User: The target is the bromodomain of human BAZ1A: GGVHELSAFEQLVVELVRHDDSWPFLKLVSKIQVPDYYDIIKKPIALNIIREKVNKCEYKLASEFIDDIELMFSNCFEYNPRNTSEAKAGTRLQAFFHIQAQKL

The starting antibody Fv, numbered sequentially along each chain, is: VH: QVQLQESGPGLVKPSQTLSLTCTVSGYSISSGYYWHWIRQHPGKGLEWIGSIHRSGDTDYNPSLKSLVTISADTSKNQFSLKLSSVTAADTAVYYCARTDYYWGSHRYGMDVWGQGTTVTVSS VL: DIQMTQSPSSVSASVGDRVTITCKASQSISYYVAWYQQKPGKAPEPLIYDASSLESGVPSRFSGSGSGTDFTLTISSLQPEDFATYYCQQFYSTPYTFGQGTKLEIK

Modelled complex:
């Protein structure tokens, strides 16, 4: 957890946000648009929240940062069947994340 | 301006393979998000055939899955449809279309369409 | 497969009238809906994306609304160029199905 590790978390989040398949993950799912989402997903998380946690130095270990990112994908796959546009985007972004996470 | 143009034979015999090409001008296909094929049967509505993602991943309508192949050739700025073992039921106007990516979001829609090409399957 | 059911199948209206076309999904699809206009002999043209957002260049008399299963396209004051067939399409899951269409005719 030093300054270099926090900079690495920020860089990785920026790379995720810039990826074409980040669109389902930029902000929390809207309850108005998806009324039953929060009945099913109990630990919601999104890239804007993860980025804010990085900015506030809330991650003490790389494992905590990785766990939040993986939770984000796990939520996507729990709520969305595999043939949905969101699950397809999640699959591709998660693969990208696994490559980038090797740098941590 | 982005333009999409379908090309291929207008008449195909039953049991043959229908092969169509969509030529994209004014825009690189590698920059798009999804590229689609859609058809419209005479006097009926629109049917999604399939799509190719910029990564090369394809999705096909399950009703056509074993018969359809969609591919892209970035060097020619084209993507193609092959539909095997055609019957008279495959007579339709065929369209290609794009779903683009907007900064920080994805639009649910096909924002640019080709003009369409009529394909008749007849002996 | 998600079925998109449009109502009405056709509507007869006059220039200046307000027209509402509905599209009902067989399951919840969030806001993953687009609307298209198609004139005879022409390709469909995009009108609405994300259920309610106007495509570039589309006149402000067109509007879309809805989420979940029930979606509407509204034309607030019909113009002569608006007589066409209108389709909804869902993008929630493959196959990306269209509604059967609504033909808007001059009265």

Expert: All structures and outcomes here come from computational predictions, and none is measured.

User: What does heavy-chain H53Q do?

Expert: It is predicted to be strongly deleterious. Heavy-chain His53, in CDR-H2, lies against target Arg92 and hydrogen-bonds to it. Glutamine can also hydrogen-bond, so the flat ring may be what matters, though the variant has no reliable pose to inspect.

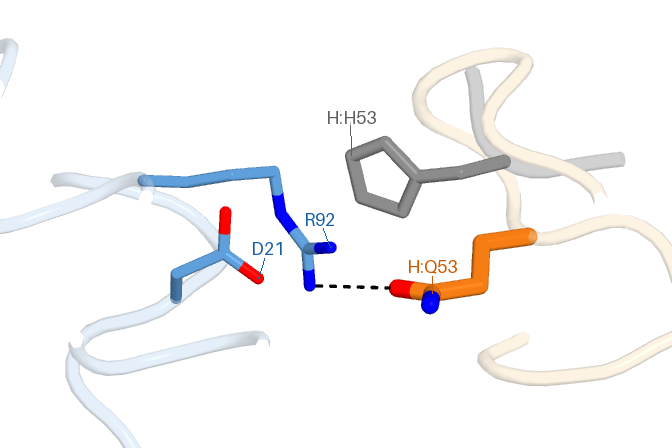
Heavy-chain H53Q near target Asp21 and Arg92, with the old side chain gray, the new one orange and target residues blue. The close-ups each come from a single predicted structure, whose polar contacts are dashed; the discussion ignores those that don't recur across predictions.

User: What about heavy-chain G109A with light-chain Y31S?

Expert: This pair is predicted to be neutral and is not kept. In CDR-L1, light-chain Tyr31 rests against target Gln33, which the smaller serine only grazes. Heavy-chain position 109, in CDR-H3, makes no lasting contact either way. Light-chain Thr94 gains a hydrogen bond to target Lys88, without net benefit.

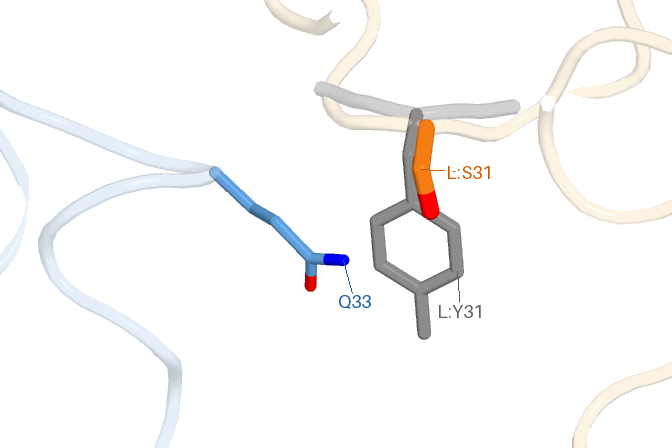
Light-chain Y31S beside target Gln33.

User: And light-chain Y31S/T94Y?

Expert: The modelled interface probably deteriorates, so the parent sequence stays. Light-chain Thr94, in CDR-L3, holds target Asn83 through backbone hydrogen bonds. A bulky tyrosine might disturb that close approach, but the pose is uncertain and the edits' effects cannot be separated.

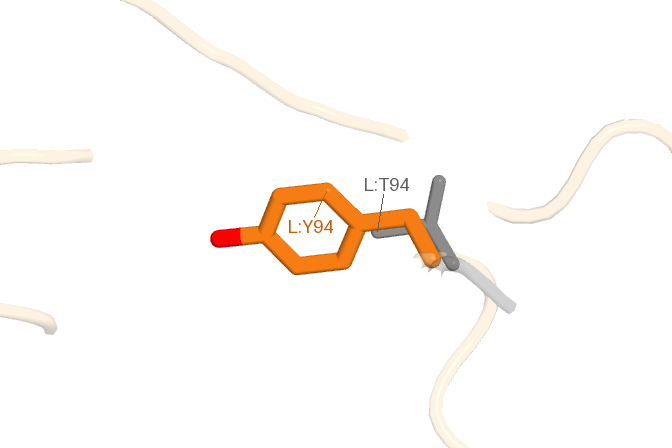
Light-chain T94Y, with the old binder laid onto the new pose and no target residue close enough to draw.

User: How does light-chain Q27E/Y31S fare?

Expert: It is predicted to be strongly deleterious, with no dependable pose. Light-chain Gln27, in CDR-L1, has no stable target contact to lose, and shortening Tyr31 is tolerated alongside heavy-chain G109A, so the contacts do not explain this drop.

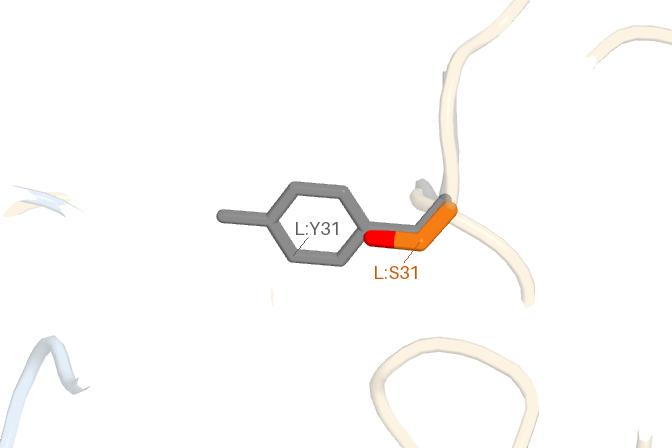
Light-chain Y31S, with the old binder overlaid on the new pose and no target residue within drawing range.

User: What about heavy-chain Y102D with light-chain Y31S?

Expert: The modelled interface improves, and this becomes the parent sequence. Light-chain Ser31 again only brushes target Gln33, while heavy-chain position 102, in CDR-H3, has no lasting contact as tyrosine or aspartate. Earlier variants with light-chain Y31S bring no gain, which points tentatively to the aspartate, perhaps through charge or loop shape.

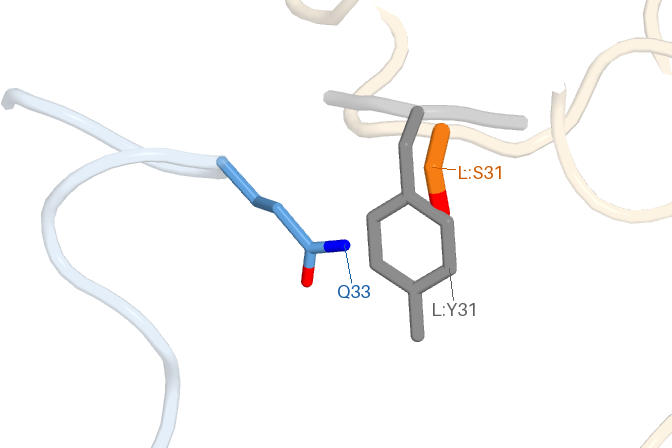
Light-chain Y31S near target Gln33.

User: And heavy-chain Y101R/D102Y/R107S?

Expert: The modelled interface deteriorates sharply. In CDR-H3, heavy-chain Arg101 keeps the tyrosine's packing against target Asp20 and adds a salt bridge, but heavy-chain His106 loses contact with target Trp23. The other edited positions have no steady partner before or after. The lost ring packing or the removal of heavy-chain Asp102 may outweigh the new charge pair.

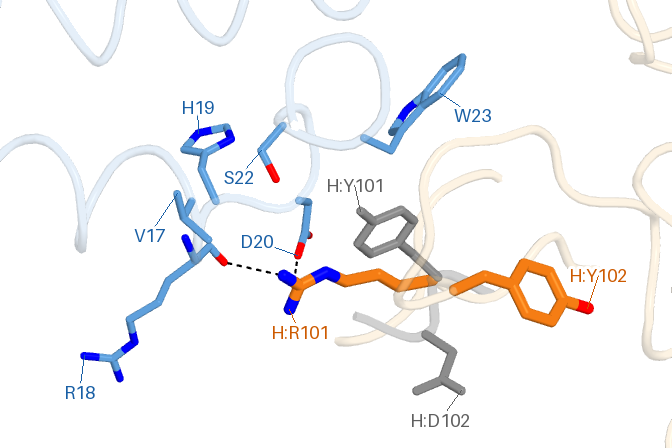
Heavy-chain Y101R/D102Y with target residues including Val17, Asp20 and Trp23.

User: What happens with heavy-chain D102Y and light-chain T94S?

Expert: The combination is predicted to be deleterious. Light-chain Ser94 preserves threonine's backbone bonds to target Asn83, and both it and light-chain Tyr96 gain hydrogen bonds to target Lys88. However, heavy-chain Asp59 stops packing against that lysine. Either this rearrangement or the return of the noncontacting heavy-chain Tyr102 could be responsible.

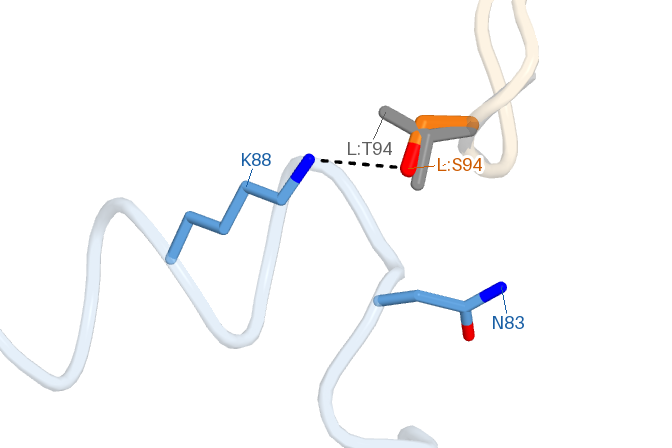
Light-chain T94S with target Asn83 and Lys88.

User: And heavy-chain H53Y/D102Y?

Expert: This variant is predicted to be strongly deleterious and cannot be placed reliably. Tyrosine may be too large for the spot where heavy-chain His53 meets target Arg92, although the reversion at heavy-chain position 102 may share the blame.

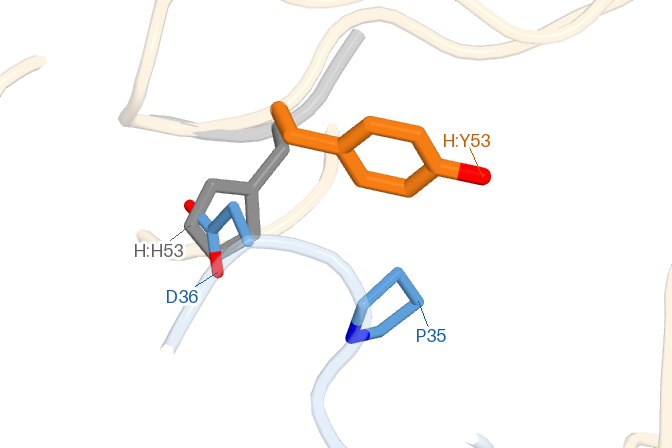
Heavy-chain H53Y, with the old binder laid onto the new pose, near target Pro35 and Asp36.

User: How about heavy-chain D102Y with light-chain S30R/S31T?

Expert: The modelled interface deteriorates greatly. In CDR-L1, light-chain Ser30 only skims target Gln33 and Val34, whereas arginine lies against Val34 and forms a salt bridge with target Glu86. Light-chain Thr31 still just grazes Gln33, and heavy-chain Tyr102 has no stable contact. The pose shifts, however, and heavy-chain His53 loses its hydrogen bond to target Arg92, which may cost more than the arginine adds.

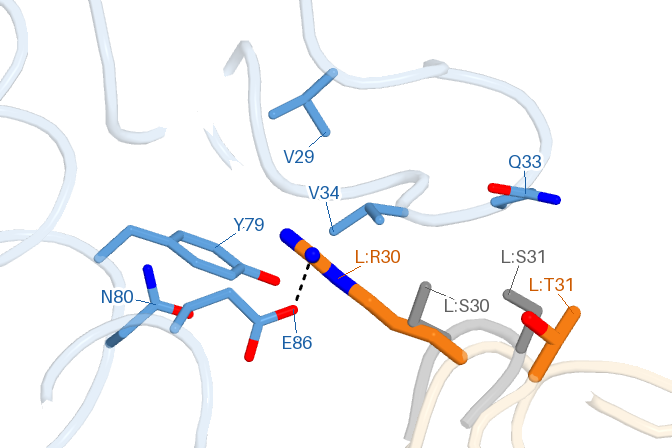
Light-chain S30R/S31T with target residues including Gln33, Val34 and Glu86.

User: What about heavy-chain Y108F with light-chain S30R?

Expert: This pair is predicted to be beneficial and joins the parent sequence. Light-chain Arg30 again reaches target Val34 and Glu86, now without the loss at target Arg92. In CDR-H3, heavy-chain Phe108 lacks tyrosine's hydroxyl, stays against target Trp23 and also meets target Ser85. Charge pairing and a snugger ring fit are both plausible contributors.

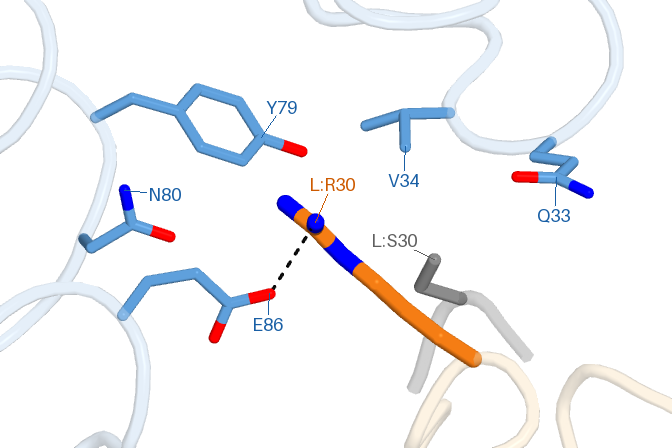
Light-chain S30R among target Gln33, Val34, Tyr79, Asn80 and Glu86.

User: And heavy-chain Y33M/R54M with light-chain Y32N?

Expert: Together they are predicted to be strongly deleterious. Heavy-chain Tyr33, in CDR-H1, packs against target Asp20 and Asp21 and hydrogen-bonds to Asp21 and Trp23, while methionine merely brushes Trp23. Heavy-chain Met54, in CDR-H2, touches Asp20 but cannot replace arginine's salt bridge. Light-chain Asn32 gives up tyrosine's packing against target Trp23 and Glu86 and its hydrogen bond to Glu86. These losses apparently outweigh gains elsewhere, including a salt bridge from heavy-chain Asp57 to target Arg92.

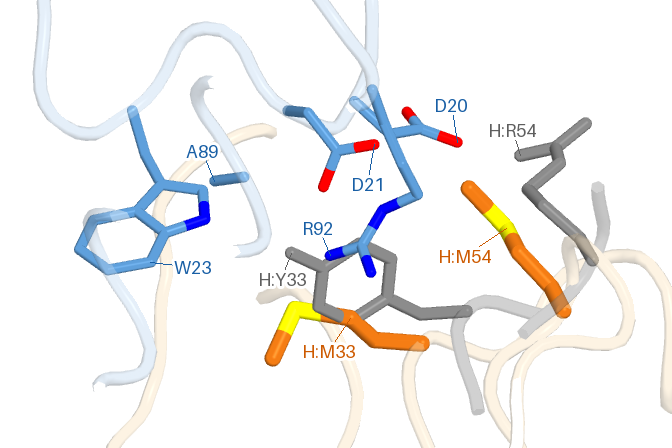
Heavy-chain Y33M/R54M with target residues including Asp20, Asp21 and Trp23.

User: What comes of heavy-chain D102E/S105E/G109A with light-chain S31T/F91W?

Expert: The modelled interface improves slightly, and all these edits enter the parent sequence. Light-chain Trp91, in CDR-L3, retains phenylalanine's hydrogen bond to target Ser85, a backbone interaction that needs no particular side chain. Heavy-chain Glu105 loses serine's faint touch on target Trp23, and the other positions have no steady contact before or after. The contacts leave this small gain unexplained.

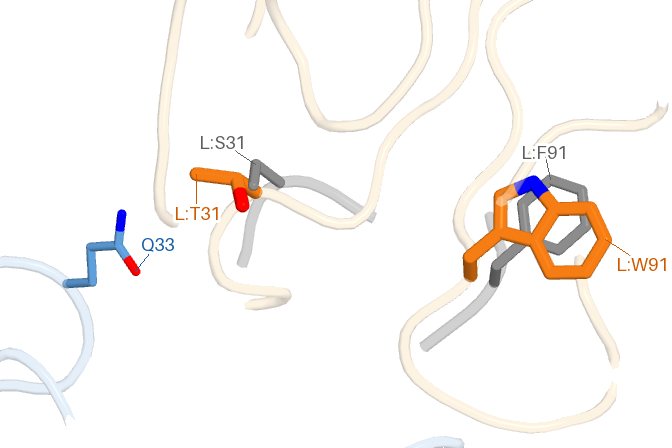
Light-chain S31T/F91W with target Gln33.

User: And heavy-chain E105S/A109G with light-chain S28Y?

Expert: This is predicted to be slightly deleterious. Light-chain Tyr28, in CDR-L1, gains a hydrogen bond to the backbone of target Gln33, heavy-chain Ser105 grazes target Trp23 again, and heavy-chain position 109 still lacks a partner. The reversions might loosen CDR-H3, but their effect is not isolated.

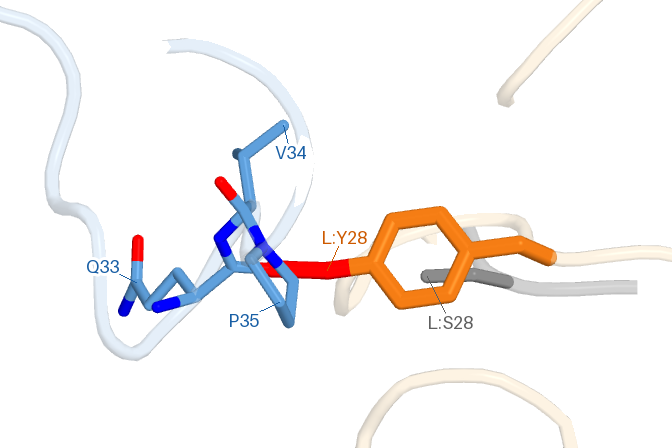
Light-chain S28Y beside target Gln33, Val34 and Pro35.

User: What does heavy-chain H106F do?

Expert: It is predicted to be neutral, leaving the parent sequence unchanged. Both side chains lie against target Trp23, suggesting that either ring suits this CDR-H3 position. Added packing of heavy-chain Tyr33 and Arg54 against target Asp21 and Asp20, respectively, brings no clear advantage.

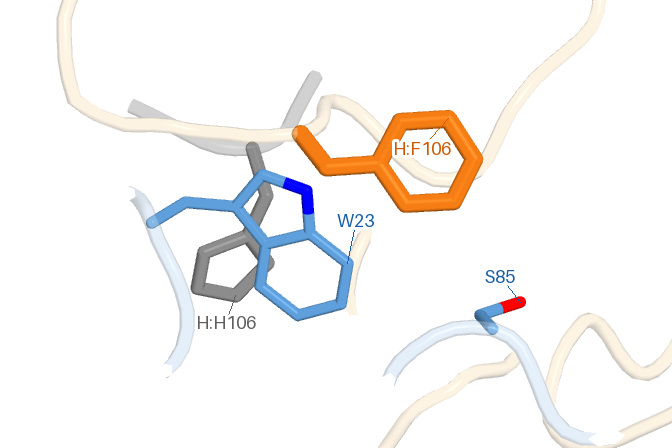
Heavy-chain H106F with target Trp23 and Ser85.

User: Which design is best overall?

Expert: It carries heavy-chain Y102E/S105E/Y108F/G109A and light-chain S30R/Y31T/F91W. Its modelled interface improves greatly on the start and is predicted with moderate confidence.

Its sequence is: VH: QVQLQESGPGLVKPSQTLSLTCTVSGYSISSGYYWHWIRQHPGKGLEWIGSIHRSGDTDYNPSLKSLVTISADTSKNQFSLKLSSVTAADTAVYYCARTDYEWGEHRFAMDVWGQGTTVTVSS VL: DIQMTQSPSSVSASVGDRVTITCKASQSIRTYVAWYQQKPGKAPEPLIYDASSLESGVPSRFSGSGSGTDFTLTISSLQPEDFATYYCQQWYSTPYTFGQGTKLEIK

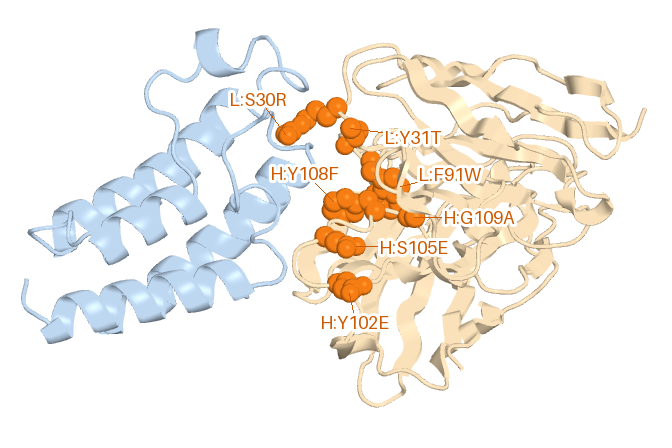
The final complex, with the target pale blue, the binder pale orange and side chains that differ from the start as orange spheres.

User: What does this target want from a binder?

Expert: The predictions favor rings around target Trp23: heavy-chain Phe108, histidine or phenylalanine at 106, and the hydrogen-bonding Tyr33. They favor complementary charges, with heavy-chain Arg54 at target Asp20, heavy-chain Asp59 at target Lys88, and light-chain Arg30 joining Tyr32 at target Glu86. Heavy-chain His53 suits target Arg92, while the CDR-L3 backbone holds target Asn83 and Ser85, probably best with a compact residue such as light-chain Thr94. An acidic residue at heavy-chain position 102 accompanies every improvement despite making no steady contact.

They disfavor glutamine, and probably tyrosine, at heavy-chain position 53, as well as removing heavy-chain Tyr33 and Arg54 together with light-chain Tyr32. They also caution against gaining a salt bridge or hydrogen bond while giving up established contacts with target Trp23 or Arg92.